Biochemist: The target is a DUF6894 domain-containing protein from Caulobacter flavus: MCSRLSQELRVALYFFHTETADSLADEDGVELPSCIAACEMAIKVAGELMRDGASTFWATRPWKVTVTDGKGLILLEIEICGYAAPAFPH

The starting nanobody, numbered sequentially along its chain, is: QVQLVESGGGLVQPGGSLRLSCVASGFSIEVYRMNWFRQAPGKEREFVAGVSAGGSNTYYADSVKGRFTVSRDDAKNTVYLQMNSLKPEDTGVYYCKRKRLSYSKELWGQGTQVTVSS

Folding the sequences together gives this model.
Amino acid sequence: MCSRLSQELRVALYFFHTETADSLADEDGVELPSCIAACEMAIKVAGELMRDGASTFWATRPWKVTVTDGKGLILLEIEICGYAAPAFPH
Amino acid sequence: QVQLVESGGGLVQPGGSLRLSCVASGFSIEVYRMNWFRQAPGKEREFVAGVSAGGSNTYYADSVKGRFTVSRDDAKNTVYLQMNSLKPEDTGVYYCKRKRLSYSKELWGQGTQVTVSS
């Protein structure tokens, strides 16, 4: 995925938006040296979101982390979902 | 258990310096913007300084700009506030805050007292 992004992107500002039960736009941004660094940061954001929200995930899924550049262009999205098998007790 | 613990407060004369630390446990600060707030007796908490995830951007209230420096050390899971040229109006309890992610709760430390008096 990230290796297919333009190699012309250098140090740039990336925005990490999160969606669960609510939406939170990243208005601060994170200055990172490459798109590979942005992909890694997106995974770390998803991980911290899952740590904080484990008790509500099944009621509010799917969750999404969206990475944009400074112009608002979507660069990548991570969607986090889960499904219970039919045998799972309700 | 997730928590933020501030330290480094104390009594100092006007013109003096202090360095506050905020150590996080139970989570990684790496993905969070981290902020310092302060509260004087009888007043509302007010923003003092903040540092973005990755550390590239810093933010300061006008009243502290040029005197205070916020920084982070993600490897030590710690945020710092260097306070120079302290004034009596800087007196208050200083709190560290983790900015929320979607649905996550804001997380505050318990605070450290800073007193600037002659």

Structural biologist: Every structure and outcome we discuss is a computed prediction, plausible but unconfirmed by measurement.

Biochemist: What happens with A53V and L101Y in the nanobody?

Structural biologist: A53 in CDR2 grazes target G29 and V30, while L101 in CDR3 rests against target E48 and L49. The mutant is far inferior to the starting design by the score and has no reliable bound position. Added bulk may be responsible, at either site.

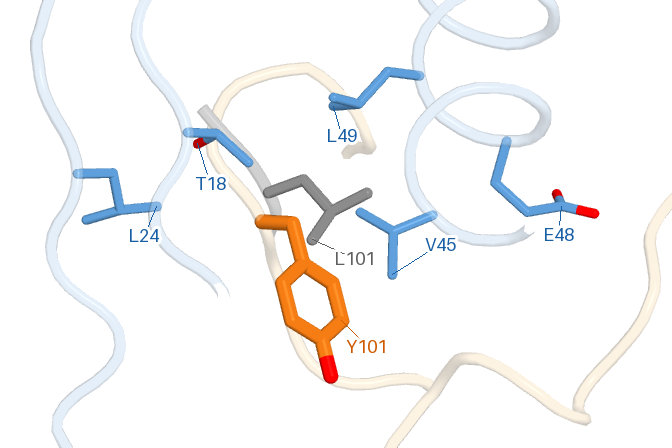
L101Y near target E48 and L49, with the old side chain gray, the new one orange and target residues blue. Here and below, any dashes link polar atoms that lie close in one sampled model; the description keeps to bonds found in a majority of the models.

Biochemist: What about S52I, where the CDR2 serine brushes target G29?

Structural biologist: The score is essentially unchanged, so the starting design remains the incumbent. Isoleucine lies against target D28 and binder A53 meets target V30, but binder Y103 loses its backbone hydrogen bond to target D22. These changes may cancel.

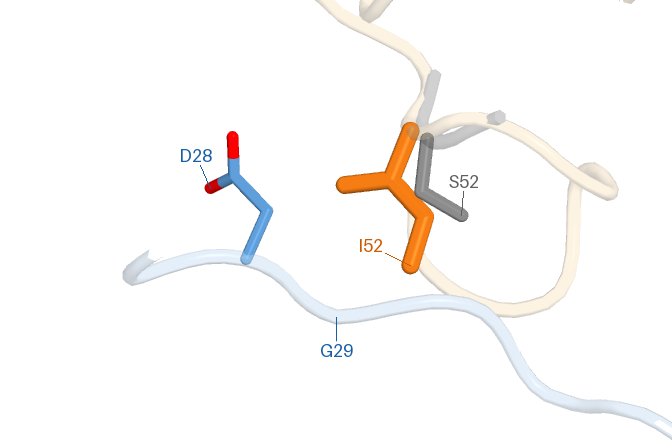
S52I beside target D28 and G29.

Biochemist: And S102V in CDR3?

Structural biologist: S102 nestles against target T18, E19 and T20, hydrogen-bonding to T18, T20 and D22. Valine makes a much poorer predicted binder that cannot be placed confidently. Losing the hydroxyl probably undoes this polar network.

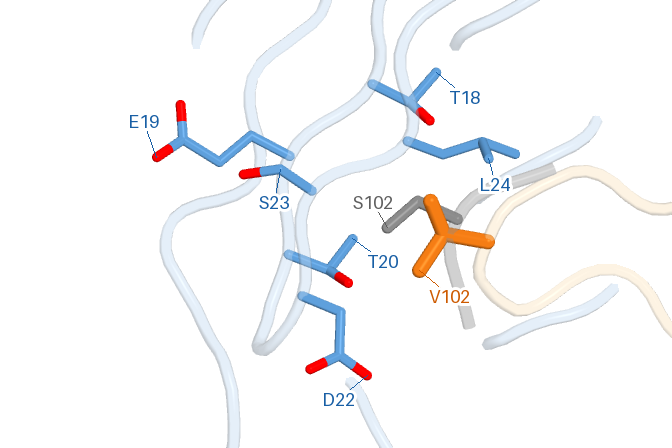
S102V with target T18, T20 and D22.

Biochemist: What does A53W do at that light contact with target G29 and V30?

Structural biologist: It is inferior by the score. Tryptophan reaches target F16, D26, V30, M41 and V45, but binder V31, S56 and S102 each lose some packing. The large ring may displace its neighbors.

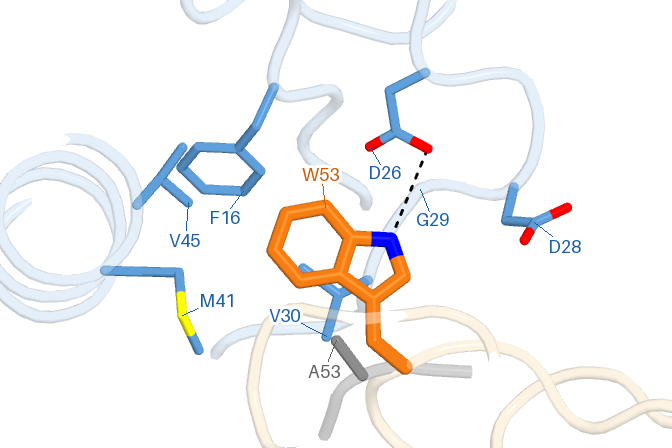
A53W among target F16, D26, V30, M41 and V45.

Biochemist: How do G26P, Y59G and R100G fare together?

Structural biologist: G26 in CDR1 skims target R51, Y59 in CDR2 skims target D28, and R100 in CDR3 forms a salt bridge with target D22. This mutant is a poorer predicted binder. Proline stays peripheral and neither glycine holds a contact. Binder Y103 gains packing, but S102 lets go of target T18. The missing bridge may contribute, though it isn't tested alone.

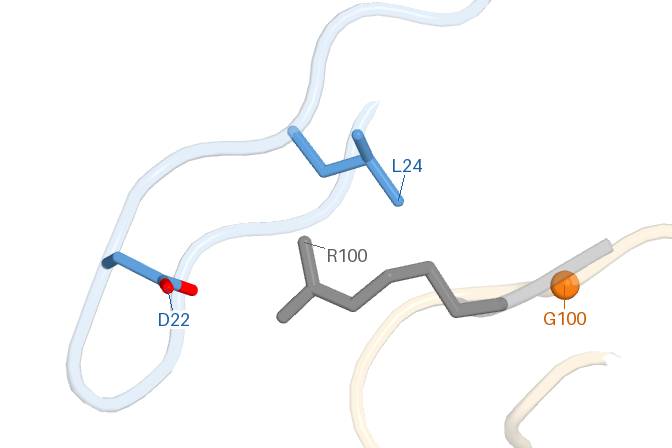
R100G near target D22 and L24.

Biochemist: In CDR1, Y32 leans on target E48 and hydrogen-bonds to target D52. What does Y32R do?

Structural biologist: It gives a far poorer predicted binder, although arginine forms salt bridges with both acids. The contacts don't explain this; perhaps the tyrosine's shape matters more than complementary charge.

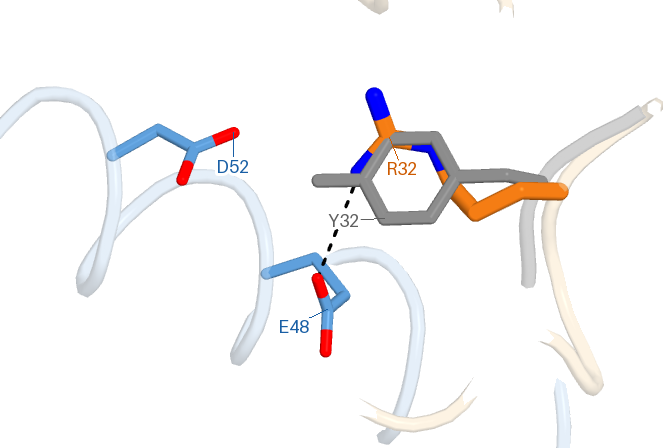
Y32R facing target E48 and D52.

Biochemist: And S56R in CDR2?

Structural biologist: S56 touches E31 on a target strand and hydrogen-bonds to its backbone. By the score, the mutant is superior, and it becomes the incumbent. Arginine lies along target L13 and E31 and forms a salt bridge with the glutamate, so its length and charge probably both help.

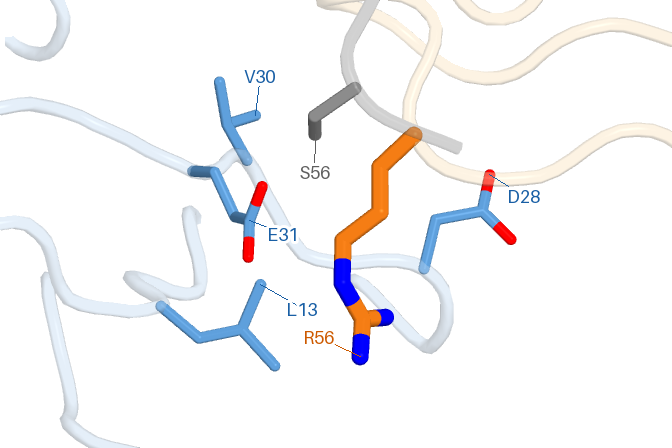
S56R with target L13 and E31.

Biochemist: Suppose S52T, A53Y and S104G are added to that.

Structural biologist: Binder S52 now contacts target D28, A53 still grazes target G29 and V30, and S104 in CDR3 touches target D52. The result is far inferior by the score. Threonine keeps its contact, and tyrosine reaches target F16 and hydrogen-bonds to D26. However, glycine gives up D52, and binder Y59 and R100 lose their bonds to target D28 and D22. Those losses may outweigh the new packing.

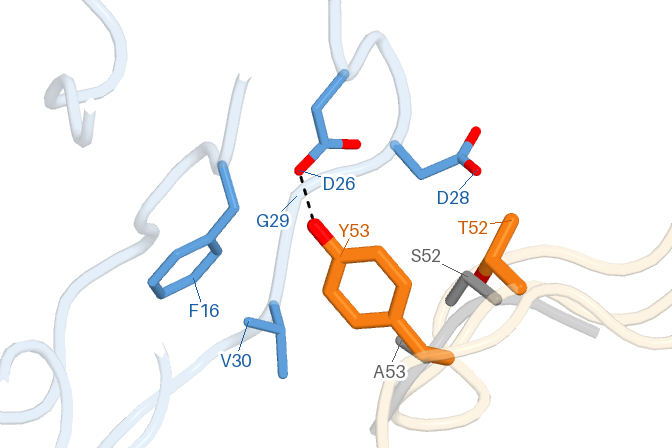
A53Y and S52T near target F16, D26, D28 and V30.

Biochemist: What of G26N, S28T and L101V?

Structural biologist: The two CDR1 residues only skirt target R51 and E48, whereas L101 sits against target E48 and L49. This is a much poorer predicted binder, with no dependable placement. Shortening the leucine is a plausible cause, but the three effects can't be separated.

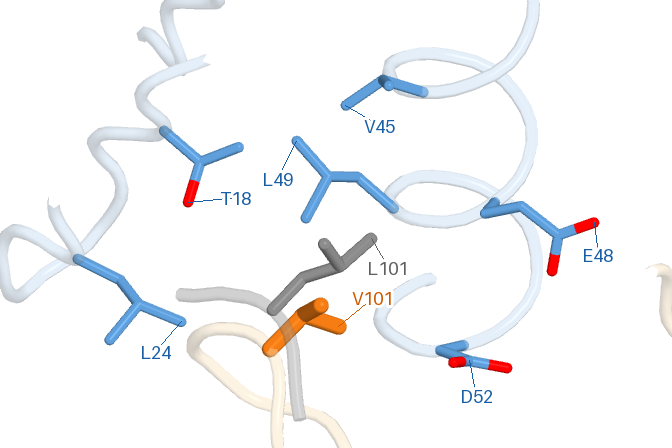
L101V near target V45, E48 and L49.

Biochemist: How about R56T, N57S and Y103R?

Structural biologist: R56 has its bridge to target E31, and N57 brushes target D28. Y103 rests on target A21 and the target's own T56, with a backbone hydrogen bond to D22. The mutant is a better predicted binder and takes over as incumbent. Binder T56 hydrogen-bonds to E31, S57 makes no lasting contact, and R103 lies against target D22 and L24 while bonding to the backbone of S23. Binder K99 also gains a salt bridge to target D26. A resettled CDR3 may more than repay the lost E31 bridge.

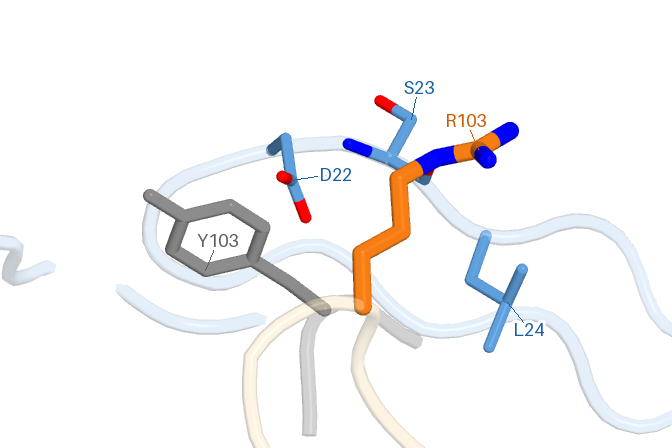
Y103R with target D22, S23 and L24, the old binder laid onto the new pose.

Biochemist: Staying in CDR3, what do R98N and K105L do?

Structural biologist: R98 pairs with target D52, though close to the positive target R51, and K105 touches D52 and bonds to its backbone. By the score, this mutant is far inferior. Leucine retains contact with D52, but asparagine holds nothing steadily. The salt bridge is probably worth more than relief from the nearby like charge.

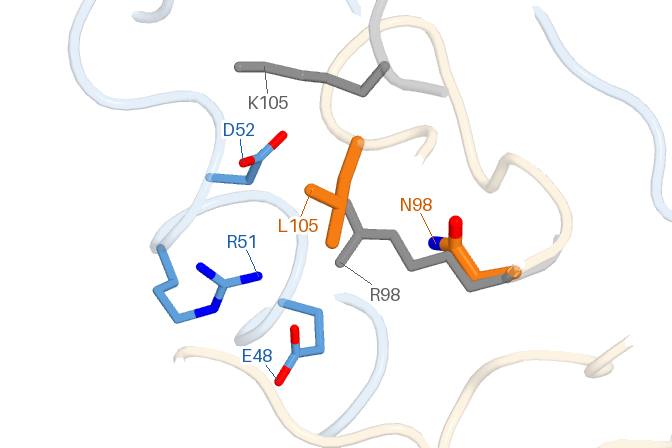
K105L and R98N beside target R51 and D52.

Biochemist: And T56S with R103S, replacing the threonine on target E31 and the arginine along target D22 to L24?

Structural biologist: That makes a poorer predicted binder. The serines hydrogen-bond to E31 and D22, and several of the starting CDR3 contacts return, but binder K99 loses target D26 and R100 leaves target L24. This suggests that arginine supports a preferable loop arrangement, although position 56 changes too.

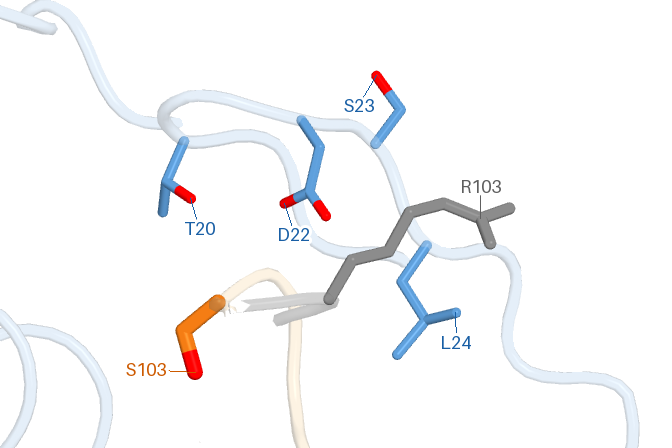
R103S near target D22, S23 and L24.

Biochemist: What happens with F27H and A53Y?

Structural biologist: F27 in CDR1 lightly touches target E48 and R51, and A53 now rests on target V30. The pair is far inferior by the score. Histidine meets R51, and tyrosine contacts target F16, V30 and M41 and bonds to D26, while binder T56 loses its hydrogen bond to E31. Crowding at 53 is again possible, as is disturbance of CDR1.

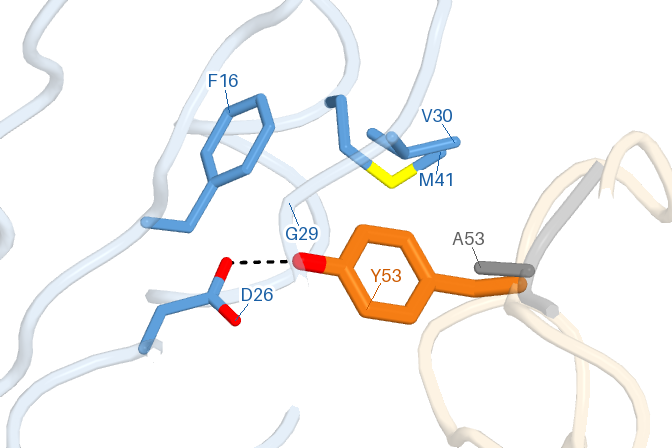
A53Y among target F16, D26, V30 and M41.

Biochemist: What does Y32W give?

Structural biologist: In the incumbent, Y32 both leans on and hydrogen-bonds to target E48. Tryptophan yields a much poorer predicted binder. It touches target E48 and D52 without that hydrogen bond, so an aromatic ring alone seems insufficient.

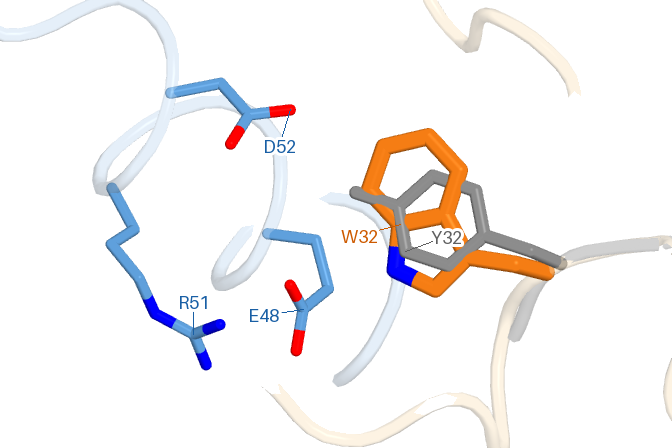
Y32W facing target E48, R51 and D52.

Biochemist: And S28T, E30S and R103A together?

Structural biologist: S28 grazes target E48, E30 in CDR1 forms a salt bridge with target K44, and R103 follows the target loop from D22 to L24. The score marks this mutant as far inferior. Threonine gains hydrogen bonds to E48, but serine hardly reaches K44. Alanine bonds through its backbone to target T20 and D22, and binder K99 again loses D26. The broken bridges are a likely cost.

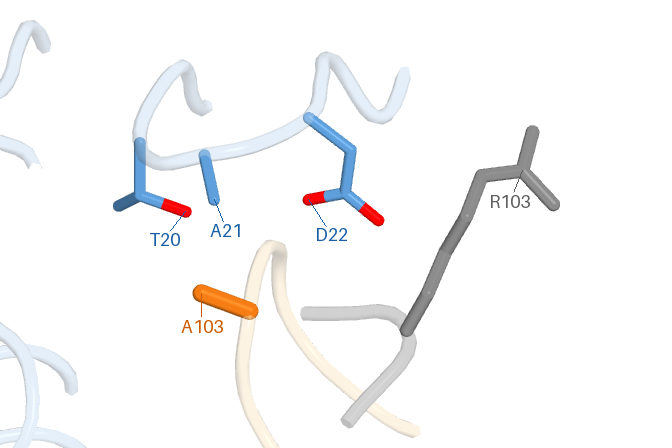
R103A with target T20, A21 and D22, the old binder laid onto the new pose.

Biochemist: How do Y32F and L101Q fare?

Structural biologist: Y32 bonds to target E48, and the L101 backbone now bonds to target T18. This is a far poorer predicted binder. Glutamine preserves the backbone bond, while phenylalanine keeps the packing on E48 but cannot hydrogen-bond to it. The missing hydroxyl, the added polarity at 101 or both could be responsible.

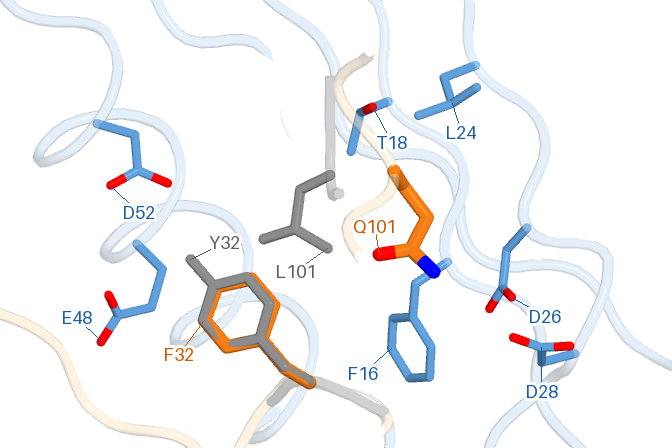
L101Q and Y32F with target T18, L24 and E48.

Biochemist: What about Y32E, at that same contact with target E48?

Structural biologist: It is far inferior by the score, and no trustworthy bound arrangement emerges. Glutamate is probably repelled by target E48 and D52, besides lacking the ring.

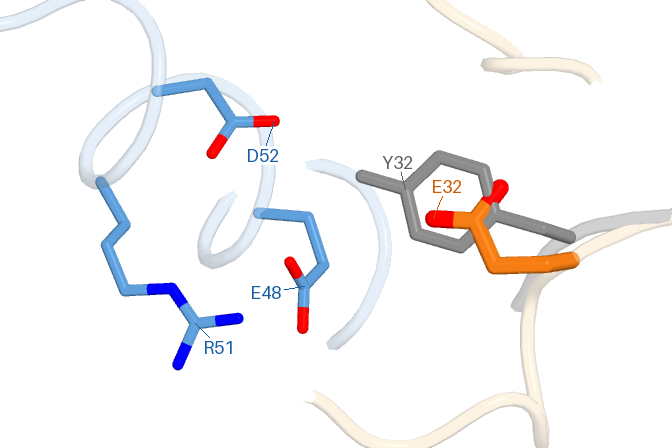
Y32E near target E48, R51 and D52.

Biochemist: And G26E with A53P?

Structural biologist: G26 skims target R51, and A53 sits on target V30. The mutant is a better predicted binder and becomes the incumbent. Glutamate still only skims R51, proline keeps V30, and binder T56 loses its hydrogen bond to target E31, so the contacts don't explain the gain. Proline might stiffen CDR2, but neither mutation is tested alone.

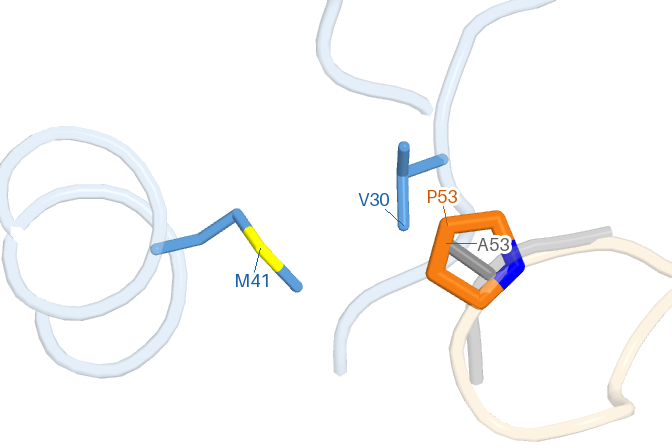
A53P beside target V30 and M41.

Biochemist: Which design is best overall?

Structural biologist: That one, which is far superior to the start by the score. It carries G26E, A53P, S56T, N57S and Y103R: QVQLVESGGGLVQPGGSLRLSCVASEFSIEVYRMNWFRQAPGKEREFVAGVSPGGTSTYYADSVKGRFTVSRDDAKNTVYLQMNSLKPEDTGVYYCKRKRLSRSKELWGQGTQVTVSS

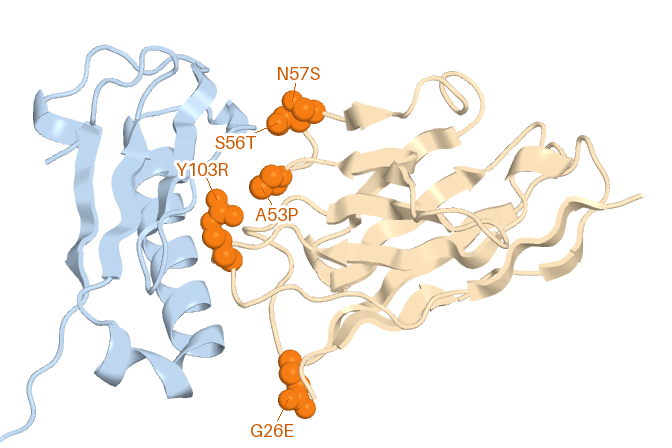
The final complex, with the target pale blue, the binder pale orange and side chains that differ from the start as orange spheres.

Biochemist: So what does this target want from a binder?

Structural biologist: The predictions favor positive side chains placed against its acids: binder R33 at target D28, K99 at D26 and D28, R98 at D52, and R103 along the D22 loop. On the target's helical surface, they favor an acid at binder position 30 for K44, hydrophobic packing from V31 and L101, and especially tyrosine at 32, offering both a ring and a hydroxyl to E48. In CDR2, a compact residue at 53 suits target V30, and arginine or threonine at 56 suits target E31.

They disfavor large aromatics at 53, valine in place of S102, and every replacement tried for Y32. Mutants that replace E30, R98 or L101 also fare badly, though always with other mutations present. Extra contacts alone are a poor guide, since several mutants gain them and are still poorer predicted binders.